# Sequence variants of a minibinder against spermidine N(1)-acetyltransferase

The target was spermidine N(1)-acetyltransferase from Actinomycetes, an enzyme that transfers an acetyl group to the polyamine spermidine. The site considered here spanned helix, strand and loop segments and mixed aromatic and aliphatic side chains with charged ones. All structures and binding effects described below came from computational prediction rather than from measurement.

Target sequence: MSQYSVTLDKIAFDDWQDVHSWAGLAEACRFQPWGPNTEDQTRHFVKAAVAAWSDEPRRRFAHVARCGGAVVGMGELHVRSHTRRQGEISYLVHPRVWGRGIGTEVGRLLLSLGFDQLGLHRIHATCDPRNRGSSRVLAKLGMTYEGHHRHTAWIRDGWRDSLVFGILEEEWRAGTRNGVDAVGPSPDGGPGGPSTAVAFVDEAARRKGEG

Starting binder sequence: GKLSLKEKYRRFMEKIAKKYGVDPGYFPEEFYDRLAELDPEEAKELAYSFYYRYFAKSDFDEFLKKVEEEEQ

Folding the sequences together gives this model.
């Protein structure tokens, strides 16, 4: 068993206070297009995440991540195309518990949801090039680096780039059969462990850039 | 006065970003031109795909209902 037993639970509105414990922190949103949040903004975010579970077709699968019963972060899977079976994952772990491999385990659970339960063909994720913690997590998940996209988002003080990582269902199944996804998170032995936040690439901006 | 559909989309996107604490970033005029060119369901899907992490589809449905009411 890994050092950290992580579960994902469907987000509920009563989770908003736990979500706010990181969403109100500047450190947690350094690479994010949101925050730090007021309480009202966090409640709105959680309410929208809960409501998305009732959408038809459902495209947003938002969860809280728990470790030892405590909420320690969030993990989401977004179906980008049901017809082409395309998805995207994102997650954020409370800064208090960074460097403990929790982000990698959240990512693994989201890939399992996407490939094993939802039947997706391809899942991608993005991160800011400066977010080395996130890029290391994506590599540990067995995702392939696919490119560096310039100026894909504007966040507070300027344009940001995105690194793009992808994984195919055949790669997931081969890795699962061969035990590749069984590698547990490494304990962080140093101060100031890397961020596990994953930057989102704005899909509308990508589509606009194609035109 | 009546705002153009393009400007209605711009104001909607800015309002939703403020409601959810999201930095709207820069969107070129072509983005709003594209929203205004699409039929309402396609525009909803495009706008929602851009902000899907931050708001409920009902925000967009309410906006489209108001746009339809103003066009009658």
């Amino acid at each position: 068993m890994s050092q950290y037993s992580v579960t994902l639970d469907k987000i509920a509105f009563d989770d908003w206070q736990d979500v706010h414990s990181w969403a109100g922190l500047a450190e947690a949103c350094r690479f994010q297009p949101w925050g730090p949040n007021t309480e009202d903004q966090t409640r709105h975010f959680v309410k929208a995440a809960v409501a998305a579970w009732s959408d038809e077709p459902r495209r947003r699968f938002a969860h809280v991540a728990r470790c030892g019963g405590a909420v320690v972060g969030m993990g989401e899977l977004h179906v980008r195309s049901h017809t082409r079976r395309q998805g995207e994952i994102s997650y954020l772990v409370h800064p208090r518990v960074w460097g403990r491999g929790i982000g990698t385990e959240v990512g693994r659970l989201l890939l399992s949801l996407g490939f094993d339960q939802l039947g997706l063909h391809r899942i991608h994720a993005t991160c800011d090039p400066r977010n080395r913690g996130s890029s290391r997590v994506l590599a540990k998940l067995g995702m392939t680096y696919e490119g560096h996209h310039r100026h894909t988002a504007w966040i507070r003080d300027g344009w940001r780039d995105s690194l793009v990582f992808g994984i195919l269902e055949e790669e997931w199944r081969a890795g699962t059969r061969n035990g590749v996804d069984a590698v547990g998170p490494s304990p962080d032995g140093g101060p100031g462990g890397p961020s596990t936040a994953v930057a989102f690439v704005d899909e509308a901006a990508r589509r606009k850039g194609e035109g | 006065g009546k705002l153009s559909l393009k400007e209605k989309y711009r104001r909607f996107m800015e309002k939703i970003a403020k409601k959810y604490g999201v930095d709207p970033g820069y969107f070129p005029e072509e983005f709003y031109d594209r929203l205004a060119e699409l039929d309402p369901e396609e525009a909803k899907e495009l706008a929602y795909s851009f902000y899907y992490r931050y708001f409920a589809k009902s925000d967009f449905d309410e906006f489209l209902k108001k746009v339809e009411e103003e066009e009658q």

The binder was a 72-residue helical miniprotein whose starting form could not be placed reliably on the target. At each step, a script introduced one or more mutations into the running best, initially the starting design, and the variant was ranked against it. Mutations always refer to the binder.

Step 1. Modeling suggested that, upon Phe27Asp, the binder lost affinity for the target. The mutation replaced an aromatic loop residue with a short, negatively charged one. Neither version had a dependable position on the target, so the loss could not be traced to a contact. The starting design remained the running best.

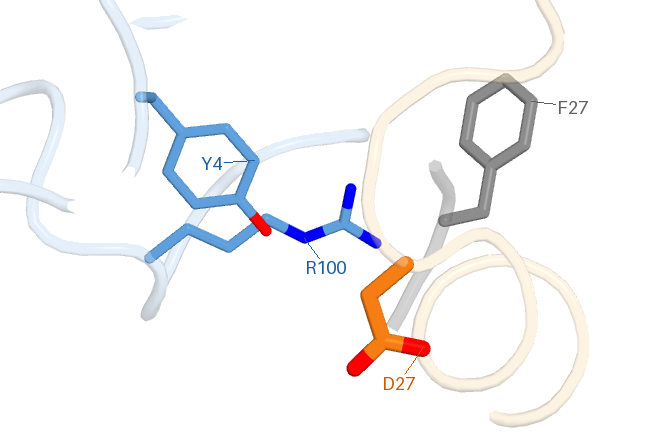
Phe27Asp is shown with target Tyr4 and Arg100 and the old binder superimposed on the new pose, with the old side chain gray, the new one orange and target residues blue, as in all close-ups. These views use one predicted model apiece and draw its polar contacts as dashes; the description keeps to bonds found in a majority of the models.

Step 2. Arg53Gly probably impaired binding, according to the prediction. It removed a long, positively charged side chain from helix 3 and left glycine, which generally destabilizes helices. Either effect might have mattered, but the binding mode was uncertain before and after. The mutation was not kept.

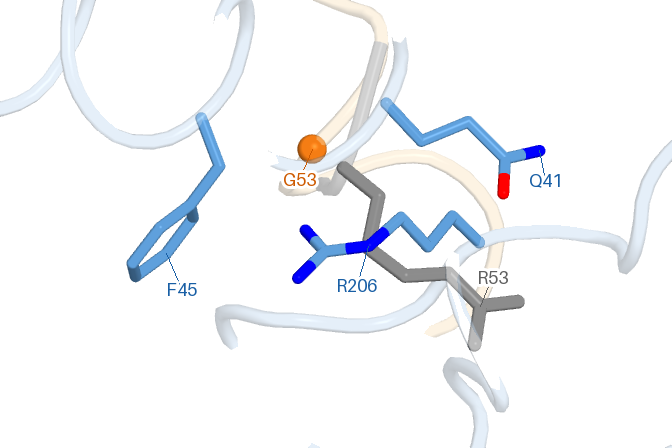
Arg53Gly is shown with target Gln41, Phe45 and Arg206, with the old binder overlaid on the new pose.

Step 3. Next came Arg53Met, which worsened predicted binding. Methionine is long and well suited to a helix, so lost helix stability alone seemed an unlikely account of both results at this position. A need for arginine's charged end group would fit both, although no reliable complex was available to show its partners. Arg53 was retained.

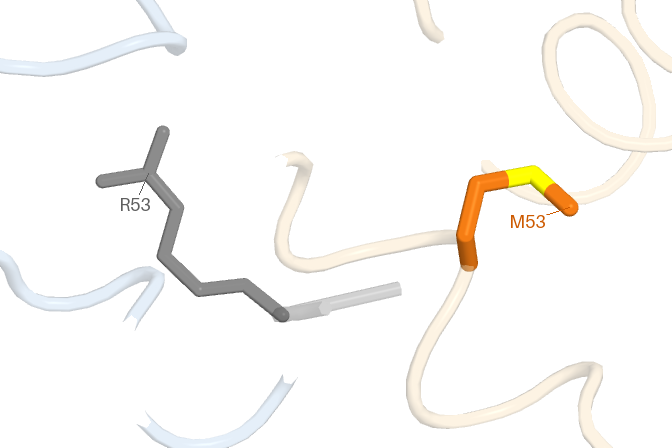
Arg53Met is shown with the old binder overlaid on the new pose and no target residue near enough to draw.

Step 4. Upon Tyr20His, the binder was predicted to lose affinity. This helix 1 position exchanged a phenol ring for a smaller, more polar imidazole. The placement of the binder stayed unresolved, leaving no contacts to explain the result, and the variant was set aside.

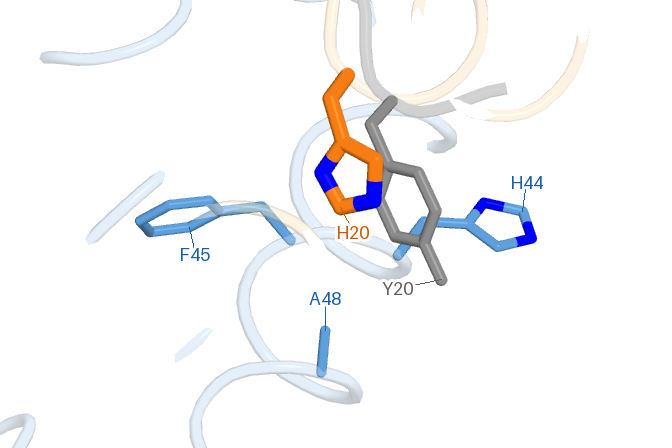
Tyr20His is shown with target His44, Phe45 and Ala48.

Step 5. Gly21Ile was expected to impair binding. It put a bulky, β-branched side chain in the loop after helix 1. Glycine can adopt backbone angles that isoleucine cannot, so loop strain was a possible cause, though neither design docked convincingly. The running best was unchanged.

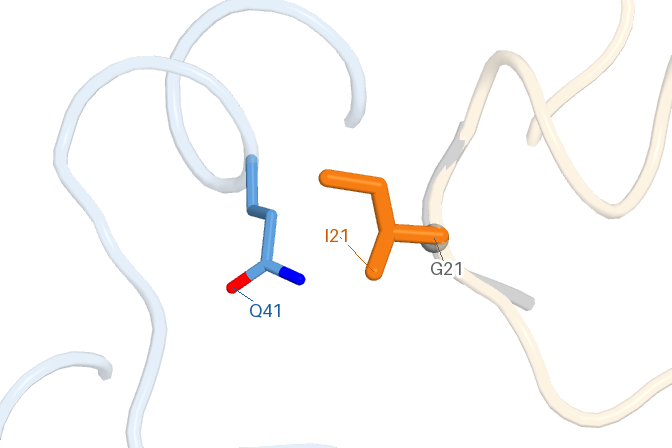
Gly21Ile is shown with target Gln41, with the old binder superimposed on the new pose.

Step 6. The next mutation, Tyr20Leu, worsened binding in the model. Leucine kept this helix 1 position hydrophobic but lacked the ring and hydroxyl of tyrosine. No trustworthy interface emerged, but the result, together with step 4, suggested that neither hydrophobicity nor a smaller ring was enough to replace tyrosine. Tyr20 stayed.

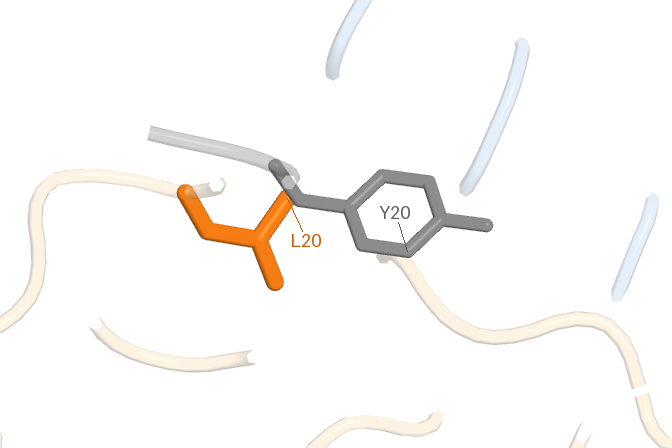
Tyr20Leu is shown with the old binder superimposed on the new pose and no target residue within drawing distance.

Step 7. Modeling suggested that, upon Tyr20His + Pro28Lys + Leu46Asn + Ser49Trp, the binder lost affinity. Besides repeating the mutation of step 4, the set removed a loop proline and placed a polar amide and a large indole in helix 3. The binding mode remained undefined, and the effects of the four mutations could not be separated. None was carried forward.

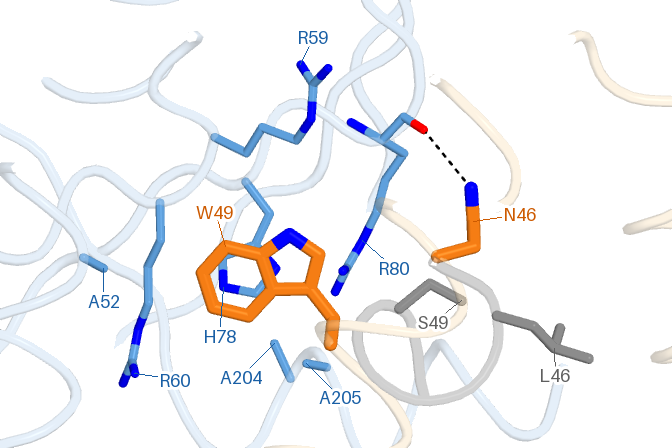
Ser49Trp and Leu46Asn are shown with target residues including Arg59, Arg60, His78 and Arg80.

Step 8. Glu30Asp + Glu45Gln + Leu46Val + Ala56Ile probably impaired binding, as computed. The set shortened an acidic side chain in helix 2, neutralized another in helix 3, and introduced β-branched residues into helix 3 and the following loop. Without a credible placement, no contact accounted for the loss, and the starting design was retained.

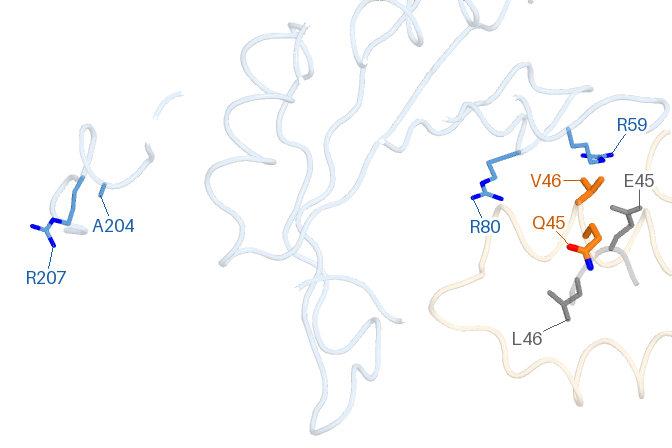
Glu45Gln and Leu46Val are shown with target Arg59, Arg80, Ala204 and Arg207.

Step 9. Gly21Gln followed and worsened predicted binding. Polar, flexible glutamine thus fared like hydrophobic isoleucine at this loop position, which suggested that the absence of a side chain was what mattered. The complex was again too uncertain to confirm this, and Gly21 was kept.

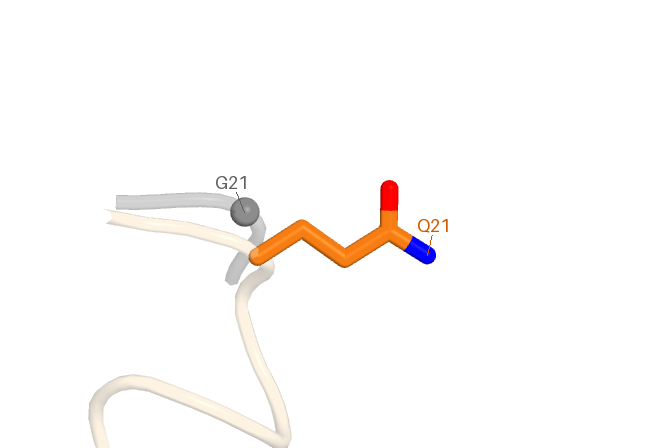
Gly21Gln is shown with the old binder overlaid on the new pose and no target residue close enough to appear.

Step 10. Upon Arg53Trp, the binder lost affinity in the model, and its position on the target stayed unsettled. A large aromatic residue had now joined glycine and methionine in ranking below arginine at this helix 3 position. All three lacked its positive charge, a plausible common cause. The variant was discarded.

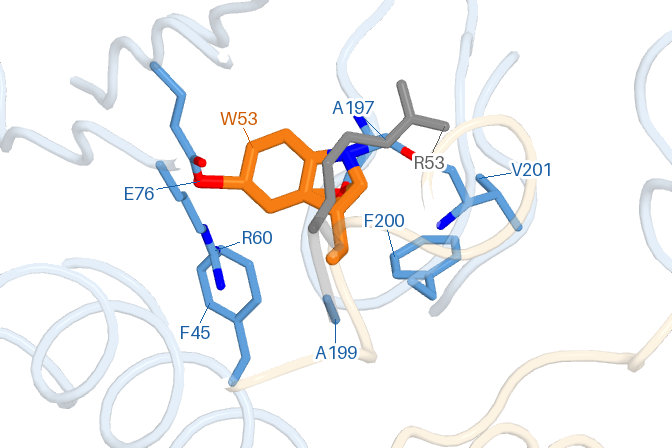
Arg53Trp is shown with target residues including Phe45, Arg60, Glu76 and Phe200.

Step 11. Phe50Glu was predicted to improve binding greatly. The binder now took up a well-defined position on the target, yet Glu50, in helix 3, only grazed target Asp202 and Ala204. Such light contact did not explain so large a gain. One inference was that a charged side chain suited this polar neighborhood better than a phenyl ring, or discouraged competing orientations. The variant became the running best.

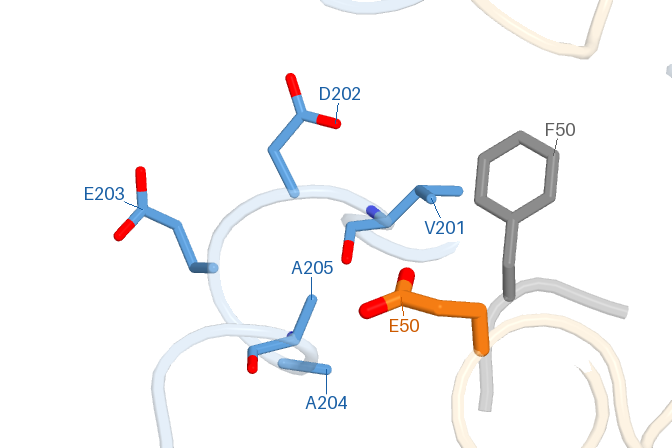
Phe50Glu is shown with target Val201, Asp202, Glu203, Ala204 and Ala205.

Step 12. Next came Lys19Thr + Gly25Phe + Glu50Leu + Tyr54Leu, which greatly worsened predicted binding. In the running best, binder Lys19 rested against target His44 and binder Tyr54 against target Pro33 and Trp34, while binder Gly25 brushed target Trp154. The variant no longer had a reliable placement. This agreed with the idea that a hydrophobic residue at position 50 was unfavorable, but the other three mutations could equally have been responsible. The set was rejected.

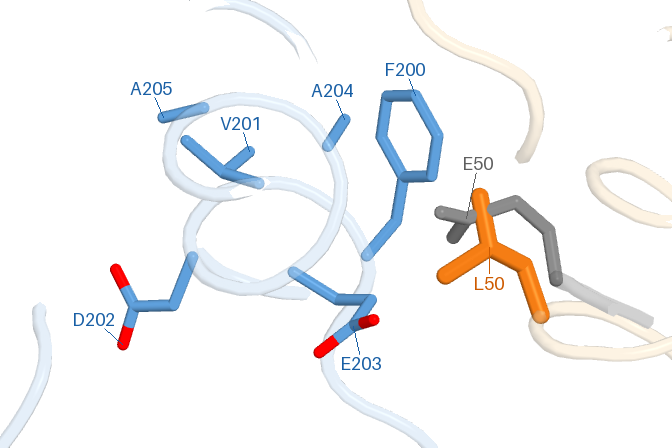
Glu50Leu is shown with the target segment from Phe200 to Ala205.

Step 13. Modeling suggested that, upon Ala56Val, the binder lost a great deal of affinity. Both residues at this loop position lay against target Ala48, but contacts changed elsewhere. Binder Tyr48 and Arg53 gained packing with target Arg59 and Arg60, respectively, and binder Glu50 formed a salt bridge with target Arg80, whereas binder Tyr54 lost its packing against target Pro33. The branched valine may have been too large for a close fit and so disturbed the surrounding interface. The added contacts evidently did not compensate, and Ala56 was retained.

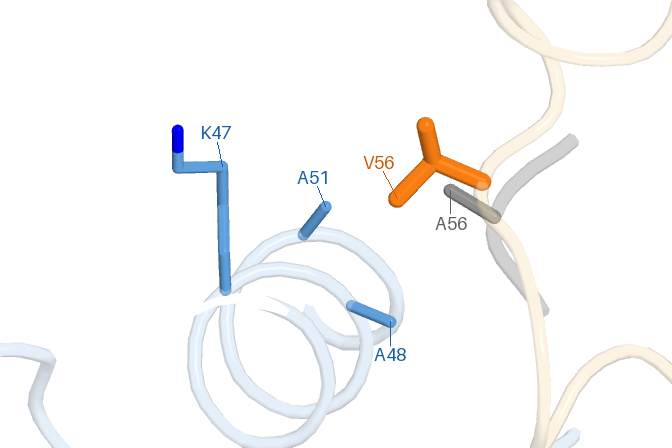
Ala56Val is shown with target Lys47, Ala48 and Ala51.

Step 14. Ile16Leu + Lys19Arg + Leu35Met + Tyr54Phe probably improved binding, according to the model. Binder positions 16 (helix 1) and 35 (helix 2) made no persistent target contact before or after, and Arg19 lay against target His44 as lysine had. Phe54, lacking the tyrosine hydroxyl, kept the packing with target Pro33 but not that with Trp34. A salt bridge between binder Glu45 and target Arg59 also disappeared. The contacts therefore did not explain the gain, which might have reflected better packing within the binder and could not be assigned to one mutation. All four were carried into the new running best.

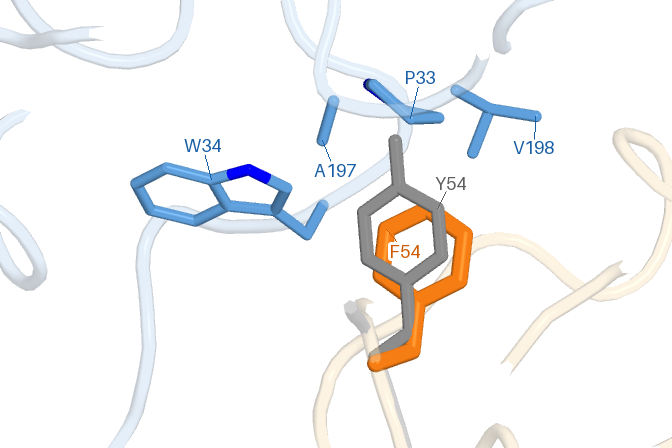
Tyr54Phe is shown with target Pro33, Trp34, Ala197 and Val198.

Step 15. The next mutation, Tyr20Gln, worsened computed binding. Binder Tyr20 had lain across target His44, Phe45 and Ala48 on the face of a helix. Glutamine still touched His44 and added a hydrogen bond to its backbone, but gave up the other two residues. A broad aromatic ring apparently covered this largely nonpolar patch better, consistent with the histidine and leucine results. The mutation was not kept.

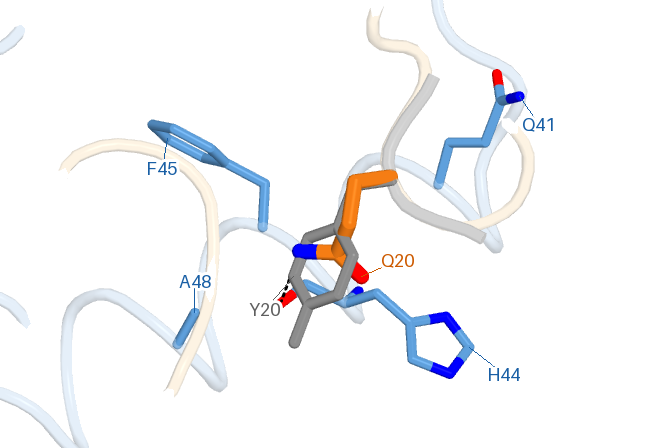
Tyr20Gln is shown with target Gln41, His44, Phe45 and Ala48.

Step 16. Upon Arg19Lys + Ser49Asp + Arg53Gly + Phe54Tyr, the binder was predicted to lose a great deal of affinity. Binder Arg53 had formed a salt bridge with target Glu88 and had both packed against and hydrogen-bonded to target His78, despite the nearby positive charge of target Arg80. Glycine kept only the hydrogen bond from its backbone to target Arg60.

Where binder Ser49 had only skimmed target Arg59, Asp49 formed a salt bridge with it, and its backbone hydrogen-bonded to target Arg80. Binder Tyr54 traded target Pro33 for packing with Trp34 and Phe45 and hydrogen bonds to Trp34 and Thr196. Binder Lys19 stayed against target His44, the binder as a whole shifted, and its Lys57 met target Asp55. Loss of the Arg53 side chain was a plausible cause of the decline, given step 2, but was not isolated here. The running best was unchanged.

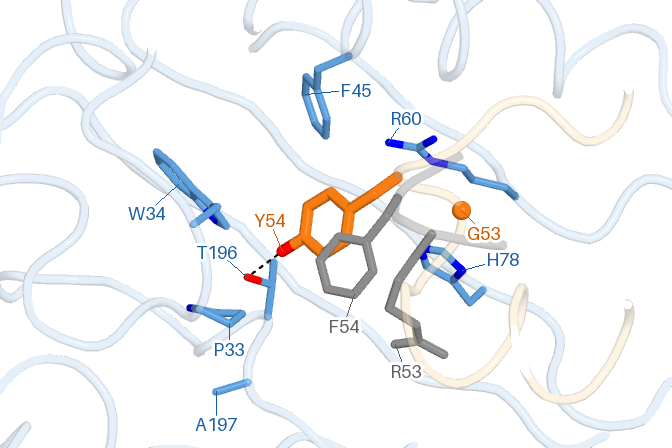
Arg53Gly and Phe54Tyr are shown with target residues including Pro33, Trp34, Phe45, Arg60, His78 and Thr196.

Step 17. Tyr26Glu + Tyr52Gly + Phe54Tyr + Lys66Glu was expected to impair binding. Binder Tyr26, in a loop, had nestled against target Pro33, Ala153, Ile155 and Phe200, whereas glutamate reached only Pro33. Binder Tyr52, in helix 3, had lain against target Arg59, Arg60 and His78, whereas glycine scarcely met Arg60. Binder position 54 stayed against target Pro33, and position 66, in helix 4, had no lasting target contact in either form.

Elsewhere, binder Asp23 moved its packing from target Arg156 to Ile155, and binder Arg53 lost its hydrogen bond to target His78. Binder Gly25 gained a main-chain hydrogen bond with target Trp154, and binder Glu45 regained its salt bridge with target Arg59. Removal of the two aromatic rings may have outweighed these gains, although neither was tested alone. The set was not adopted.

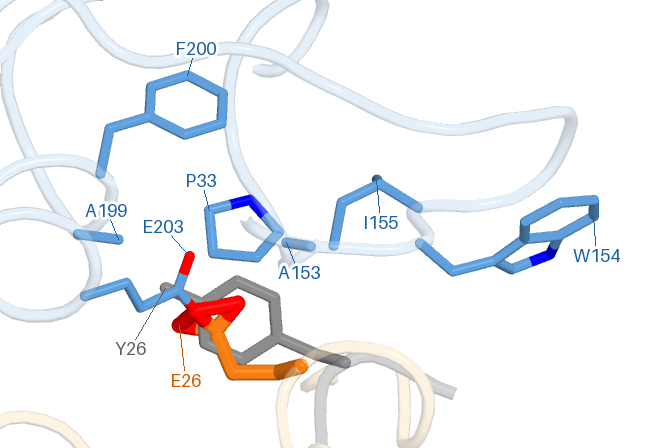
Tyr26Glu is shown with target residues including Pro33, Ala153, Trp154, Ile155 and Phe200.

The best design overall was that of step 14, carrying Ile16Leu + Lys19Arg + Leu35Met + Phe50Glu + Tyr54Phe. It ranked far above the starting design in predicted binding, and its interface was modeled with confidence.

Final binder sequence: GKLSLKEKYRRFMEKLAKRYGVDPGYFPEEFYDRMAELDPEEAKELAYSEYYRFFAKSDFDEFLKKVEEEEQ

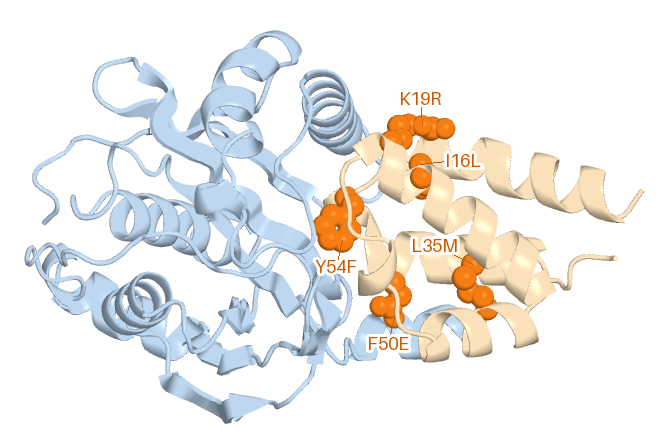
The whole final complex is shown with the target in pale blue, the binder in pale orange and the side chains that differ from the start as orange spheres.

Taken together, the predictions favored a binder that laid aromatic side chains on several target patches: Tyr20 on His44, Phe45 and Ala48; Tyr26 on Pro33, Ala153, Ile155 and Phe200; Tyr52 on Arg59, Arg60 and His78; and Phe54 on Pro33. Of these, only Tyr20 was supported by single mutations. They also favored arginine at binder position 53, within reach of target His78 and Glu88, and glutamate over phenylalanine at position 50, despite its minimal contact.

Small residues were preferred at two points of close approach: binder Gly21, whose backbone hydrogen-bonded to that of target Gly35, and binder Ala56, against target Ala48. The interface was completed by binder Arg19 resting on target His44 and by hydrogen bonds from the binder's Lys18 backbone to target Gln41, its Asp23 to the backbone of target Pro33 and Arg156, and its Tyr48 to target Asp55.

The predictions argued against enlarging positions 21 or 56, replacing Arg53 with an uncharged residue, removing the interface tyrosines or, more tentatively, placing any hydrophobic residue at position 50. New salt bridges and hydrogen bonds did not improve predicted binding in variants that gave up these features.